The target is a DUF982 domain-containing protein from Fererhizobium litorale: MVLKVWDSPVVFVDGKGIETITSTSSALRYLIENWAPDCGPLHLMAREVCMDVLEDLADREDARAAFVAAIEELGGTLMQ

The starting binder is a 68-residue minibinder: NEKEKKKKVLKKIFRIFKKYFERKLERMKKALEESGEEDKEREELELNSFIFMYKKAKKYFKKKIKEV

Here is the predicted structure of the unmutated complex.
Amino acid sequence: MVLKVWDSPVVFVDGKGIETITSTSSALRYLIENWAPDCGPLHLMAREVCMDVLEDLADREDARAAFVAAIEELGGTLMQ
Amino acid sequence: NEKEKKKKVLKKIFRIFKKYFERKLERMKKALEESGEEDKEREELELNSFIFMYKKAKKYFKKKIKEV
């Protein structure tokens, strides 16, 4: 699995503390591990974008933007 | 001006989602055109589900941008 490292990390606070996500693969892992049955559309969209990026069908920075949106949807507090 | 920065960021993210959606939609439509009879029903359901997800995401983005 290719990491697809981003130019700038996403740093945010969730229920477990401060999280730092630096790559598309790490973001996808986070989304899967923090999935809930009533997740919103941005969570699902971010997973789709991340999977496409890992298959070289989308730009890695698109996955970063989608992940930021998903974190805001989940109620996470973005630090950067 | 923090509000304007956040609104600008949200609009950029929405533009990225729209571009991604359009590209993926084209790929899914092409796959459906090229699919055999066995796969056509499944692929049509997947296409419709993707469109539905995008409509919900678009509504959410418009709401969030408005709230800023």

The site spans two helical stretches of the target, Pro41 to Asp52 and Asp62 to Glu73, with Leu57 and Ala58 in a loop between them. It mixes nonpolar side chains, such as Leu42, Met45 and Val49, with acidic ones, such as Glu48, Asp52 and Glu72. All structures here are models, and the effects on binding are estimates that no experiment has checked. Each variant is made from, and compared with, the best design so far, called the incumbent.

The first variant changes lysine 24 to methionine in the binder's first helix and alanine 57 to isoleucine in its second. Neither original residue has an assignable partner, since the starting design cannot be placed reliably on the target. The pair is predicted to diminish binding. Placement remains uncertain, so contacts offer no explanation.

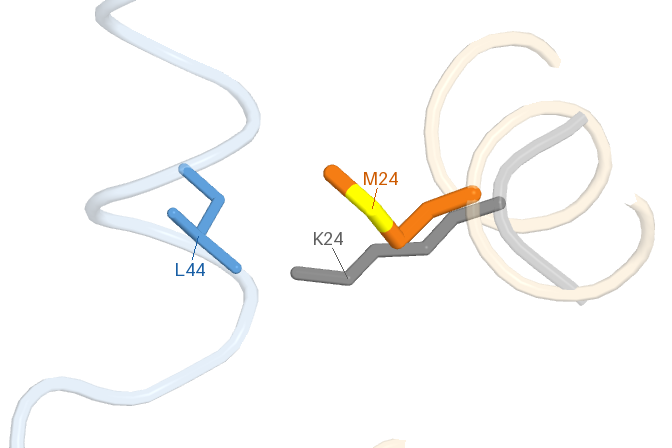
Lysine 24 to methionine near target Leu44, with the old binder laid onto the new pose, the old side chain gray, the new one orange and the target blue. Dashes in these pictures mark polar contacts in a single prediction; some don't hold up in repeat predictions, and the text doesn't count them.

Next come arginine 27 to valine in the first helix and tyrosine 60 to phenylalanine in the second, again without known partners. These too are predicted to diminish binding. A charge and a hydroxyl are gone, but no dependable pose shows whether either matters.

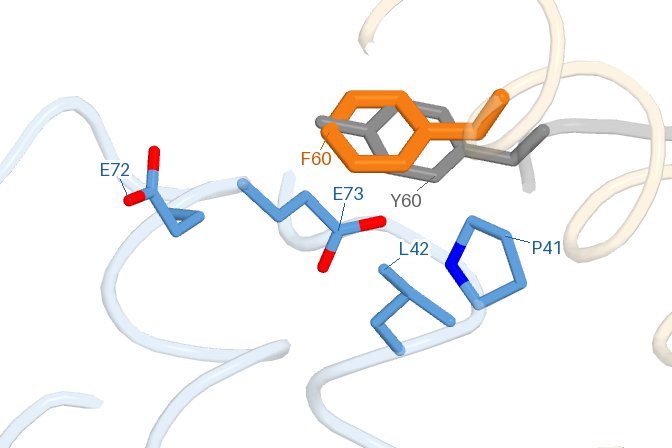
Tyrosine 60 to phenylalanine, with target Pro41, Leu42, Glu72 and Glu73.

Another variant takes tyrosine 20 to glutamate and tyrosine 54 to histidine, replacing an aromatic residue of unknown contacts on each helix. Binding is predicted to diminish. The binder still has no settled position, and the cause stays open.

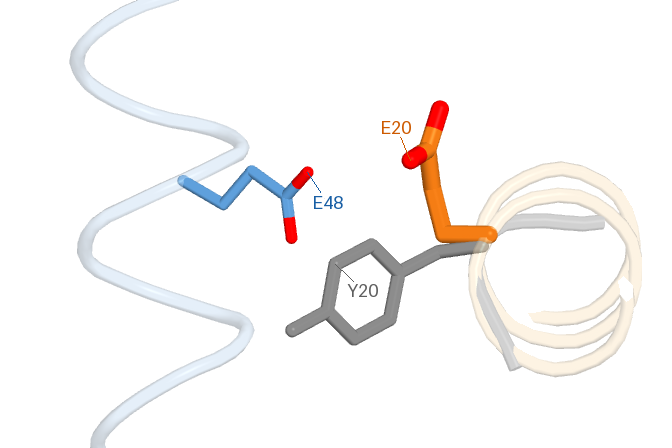
Tyrosine 20 to glutamate near target Glu48, with the old binder laid onto the new pose.

Tyrosine 20 to phenylalanine is then paired with alanine 57 to valine, still in the unplaced starting design. The combination is predicted to boost binding greatly and becomes the incumbent. A defined interface appears: Phe20 lies against the target's Met45, Glu48, Val49, Asp52 and Ala58, while Val57 meets Pro41, Leu42 and Met45. The two helices plausibly gain nonpolar anchors around Met45, though the credit cannot be divided.

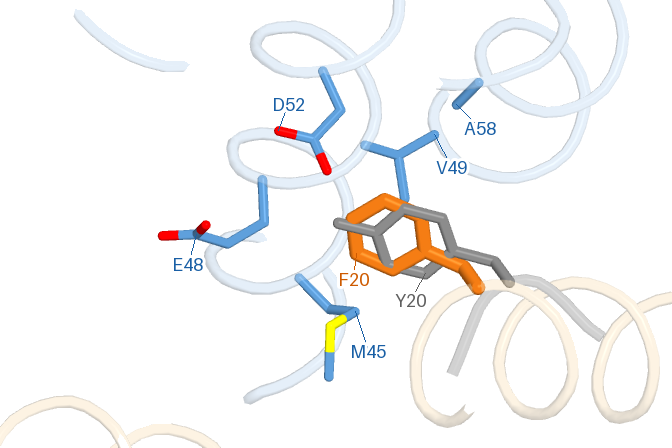
Tyrosine 20 to phenylalanine, with target Met45, Glu48, Val49, Asp52 and Ala58.

In this incumbent, Ile16 of the first helix touches the target's Asp62, and Met53 of the second rests on Leu44 and Met45. Changing isoleucine 16 to leucine and methionine 53 to serine is predicted to diminish binding sharply. The pose becomes uncertain again. Small, polar serine probably leaves a nonpolar patch uncovered, although the altered branching at 16 could contribute.

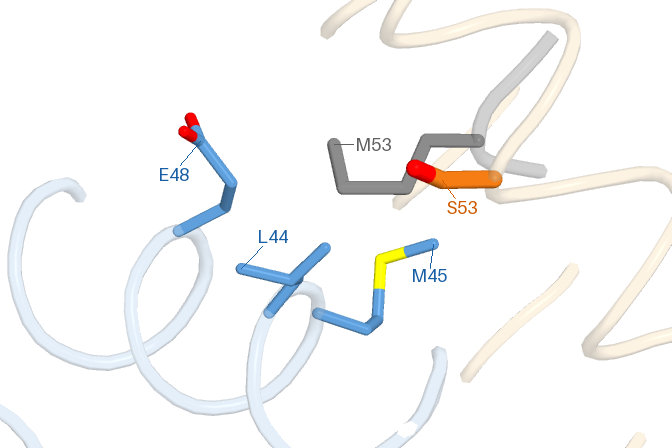
Methionine 53 to serine, with target Leu44, Met45 and Glu48.

Phenylalanine 14 to glutamate alters a first-helix residue with no lasting target contact, and phenylalanine 20 to tyrosine alters the ring beside the target's Met45 and Val49. The predicted effect is greatly diminished binding. Glu14 stays off the target. Tyr20 hydrogen-bonds to Asp52 and the backbone of Glu48, while binder Lys19 loses its salt bridge with Asp62. The new bonds may not repay the cost of stripping water from a hydroxyl, or Glu14 may disturb the binder itself.

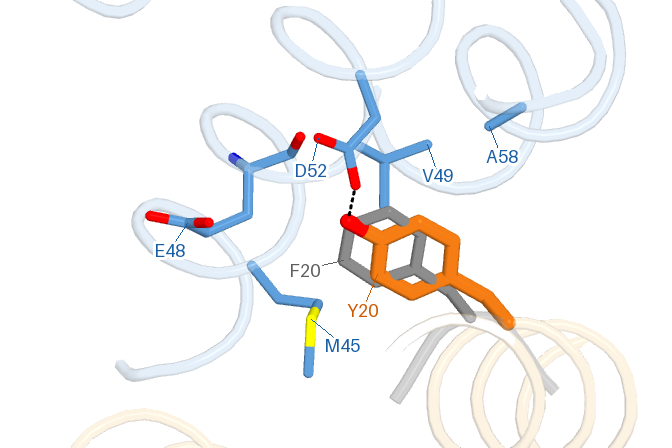
Phenylalanine 20 to tyrosine, with target Met45, Glu48, Val49, Asp52 and Ala58.

The same ring is replaced in phenylalanine 20 to asparagine, together with tyrosine 54 to methionine, where the tyrosine leans on the target's Met45. This variant is also predicted to diminish binding greatly. Asn20 hydrogen-bonds to Asp62 but keeps only Val49 of the ring's partners. Met54 makes no steady contact, and binder Phe21 now touches Met45. Losing both rings likely removes too much nonpolar surface.

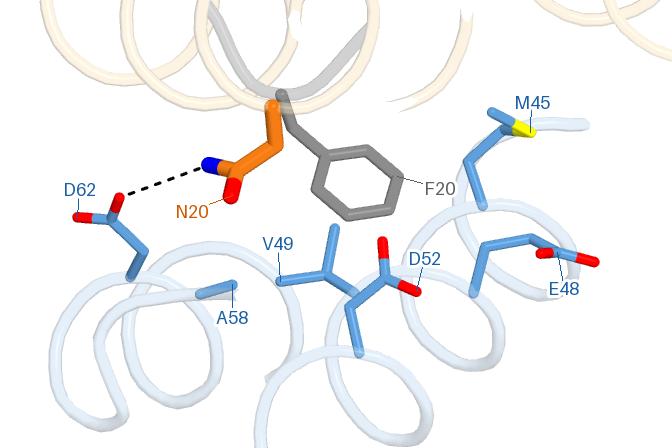
Phenylalanine 20 to asparagine, with target Met45, Glu48, Val49, Asp52, Ala58 and Asp62.

On the second helix, methionine 53 to isoleucine changes the residue over the target's Leu44 and Met45, and lysine 56 to glycine removes a side chain touching Pro41. Together they are predicted to boost binding, and both pass into a new incumbent. Ile53 keeps the old partners and adds Pro41, which Gly56 only grazes. Binder Phe50 gains contact with Glu48, although the bridge from Lys19 to Asp62 is lost. A branched side chain with more room beside it may let the helix seat better.

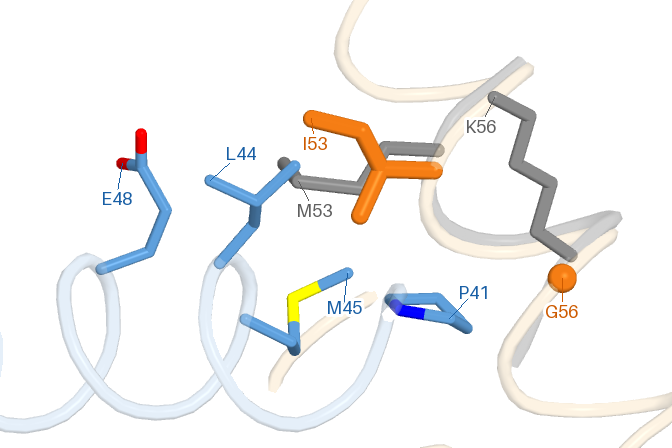
Methionine 53 to isoleucine and lysine 56 to glycine, with target Pro41, Leu44, Met45 and Glu48.

Lysine 6 to arginine affects an early first-helix residue without a steady partner, while tyrosine 60 to tryptophan enlarges a ring lying on the target's Leu42 and Glu73. Predicted binding is essentially unchanged, so the incumbent stays. Arg6 forms a salt bridge with Glu72, Trp60 extends to that same glutamate, and binder Ile13 reaches Ala65. Such contacts at the rim may be worth little when water competes for the charges.

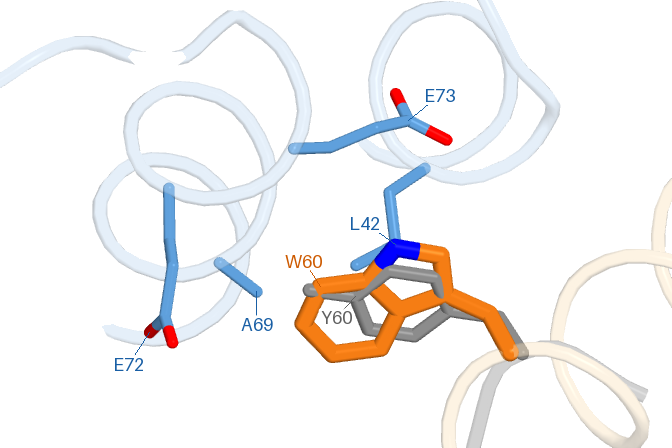
Tyrosine 60 to tryptophan, with target Leu42, Ala69, Glu72 and Glu73.

Lysine 6 to arginine returns, now with tyrosine 54 to methionine, which replaces a ring on the target's Met45. The variant is predicted to diminish binding. Neither new residue holds a target contact. Binder Phe21 meets Met45, but Phe50 leaves it and Ile53 leaves Pro41. Since Arg6 was tolerated in the previous pairing, suspicion falls on Met54.

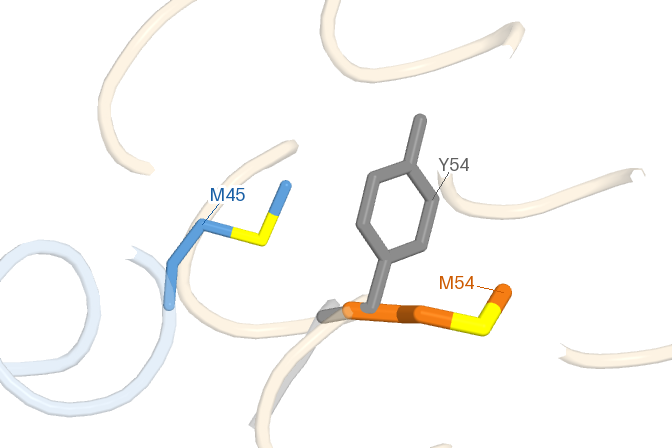
Tyrosine 54 to methionine, with target Met45.

Tyrosine 54 to methionine is next combined with tyrosine 60 to tryptophan, exchanging the rings on the target's Met45 and on Leu42 and Glu73. Here binding is predicted to diminish steeply. Trp60 keeps the tyrosine's partners, but Met54 again disengages, the same Phe50 and Ile53 contacts disappear, and binder Phe61 parts from Leu42. The repetition suggests that Tyr54 helps position the whole second helix.

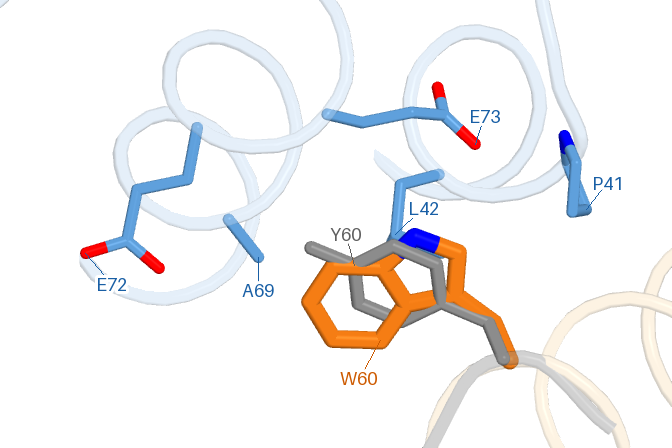
Tyrosine 60 to tryptophan, with target Pro41, Leu42, Ala69, Glu72 and Glu73.

A further variant joins tyrosine 54 to methionine with glycine 56 to isoleucine, at positions that respectively touch the target's Met45 and skim Pro41. It is predicted to diminish binding greatly. No reliable pose survives. Isoleucine might crowd Pro41, but its effect cannot be separated from the loss of Tyr54.

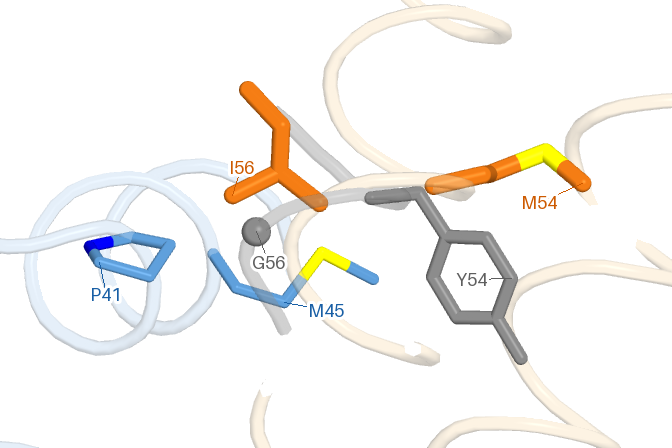
Glycine 56 to isoleucine and tyrosine 54 to methionine, with target Pro41 and Met45.

Binder Val57 sits among the target's Pro41, Leu42 and Met45, and Phe61, a helical turn later, covers Leu42. With valine 57 to leucine and phenylalanine 61 to leucine, the prediction is for much diminished binding. Leu57 retains the valine's partners, but Leu61 scarcely reaches Leu42. Despite gains elsewhere, binder Phe50 loses Met45 and Glu48, and Phe17 loses Ala69. Extra length at 57, reduced bulk at 61, or both may shift the helices.

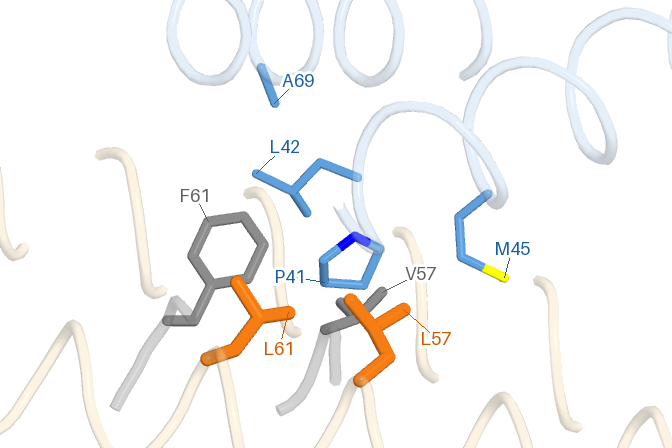
Valine 57 to leucine and phenylalanine 61 to leucine, with target Pro41, Leu42, Met45 and Ala69.

Isoleucine 53 to leucine reshapes the side chain on the target's Pro41, Leu44 and Met45, and tyrosine 60 to methionine removes the ring on Leu42 and Glu73. These substitutions are predicted to diminish binding substantially. Leu53 keeps the same neighbors, whereas Met60 trades Glu73 for Pro41, and binder Phe50 loses Glu48. A flexible chain may fill the space at 60 less well than a ring, though branching at 53 could matter too.

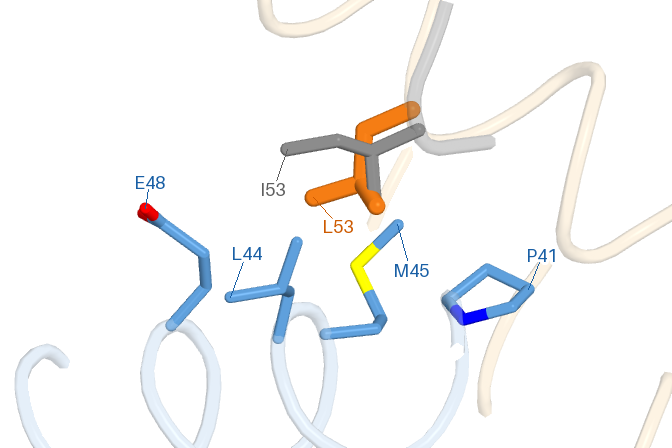
Isoleucine 53 to leucine, with target Pro41, Leu44, Met45 and Glu48.

Back on the first helix, Ile16 touches the target's Asp62 and Lys24 forms salt bridges with Glu48 and Asp52. Isoleucine 16 to asparagine with lysine 24 to arginine is predicted to diminish binding markedly. Arg24 preserves the bridges, but Asn16 has no steady partner, and binder Ile53 slips off Pro41. With the charge pairing intact, the loss of isoleucine, which also favors a helix more than asparagine does, seems the likelier cause.

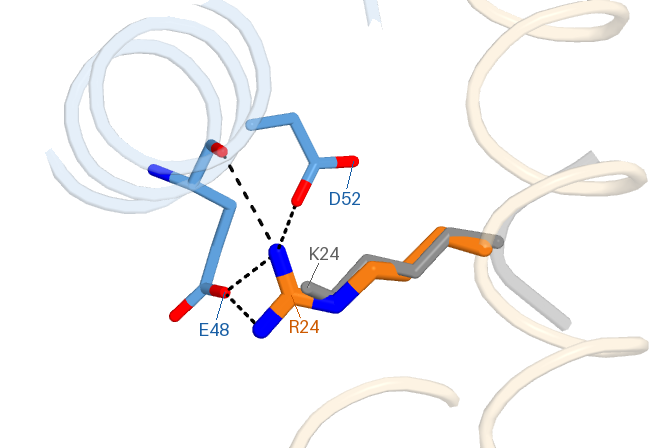
Lysine 24 to arginine, with target Glu48 and Asp52.

Phenylalanine 17 to leucine shrinks a first-helix residue touching the target's Leu42, Met45, Ala66 and Ala69, while tyrosine 60 to tryptophan enlarges the ring on Leu42 and Glu73. The pair is predicted to boost binding, and both substitutions are kept. Leu17 retains only Met45 and Ala66, and binder Ile53 loses Pro41. However, Trp60 adds Glu72, Lys6 forms a salt bridge with that glutamate, and Ile13 settles on Ala65 and Val68. Because Trp60 brought no gain in its earlier pairings, the smaller Leu17 may be what lets this end of the binder fit more closely.

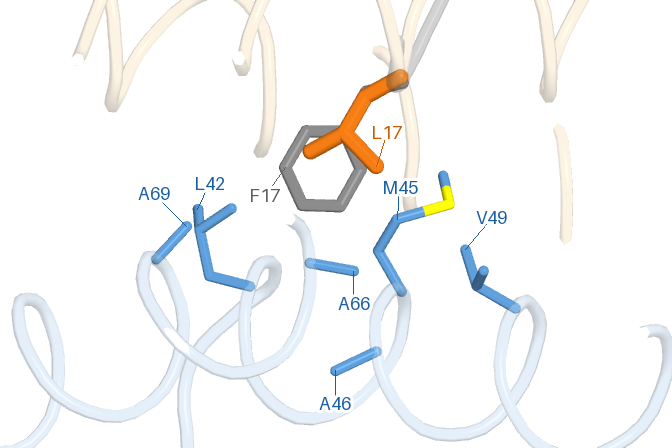
Phenylalanine 17 to leucine, with target Leu42, Met45, Ala46, Val49, Ala66 and Ala69.

This last variant is the best overall. It carries Leu17, Phe20, Ile53, Gly56, Val57 and Trp60, has a confidently modeled interface, and is predicted to bind far better than the starting design.

Its sequence is: NEKEKKKKVLKKIFRILKKFFERKLERMKKALEESGEEDKEREELELNSFIFIYKGVKKWFKKKIKEV

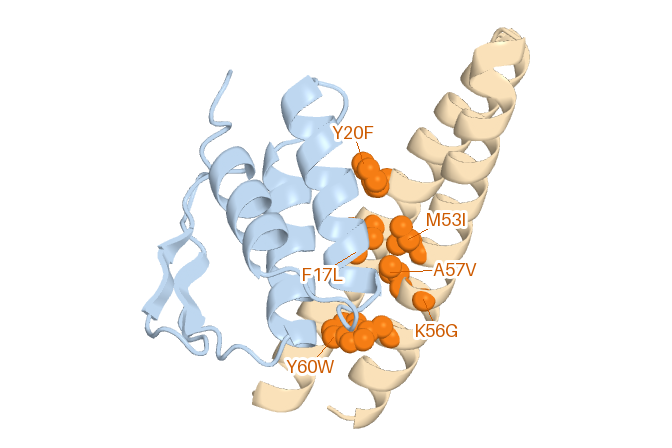
The final complex, with the target pale blue, the binder pale orange and the side chains that differ from the start as orange spheres.

The predictions favor a nonpolar core around the target's Met45, formed by binder Leu17, Phe20, Phe50, Ile53, Tyr54 and Val57, with Trp60 and Phe61 covering Leu42. They prefer phenylalanine at 20, tyrosine at 54, large rings at 60 and 61, compact branched residues at 53 and 57, and glycine at 56 when paired with Ile53. Along the target's other helix, binder Ile13 meets Ala65 and Val68, and Ile16 meets Asp62. Positive charges suit the acidic rim, with binder Lys24 facing Glu48 and Asp52, Arg27 facing Asp52, and Lys6 facing Glu72.

Although substitutions were only tested in pairs, the predictions argue most consistently against methionine at 54, and also against polar replacements at 16, 20 and 53. Added hydrogen bonds or salt bridges do not by themselves promise stronger predicted binding, and a close nonpolar fit appears to matter more.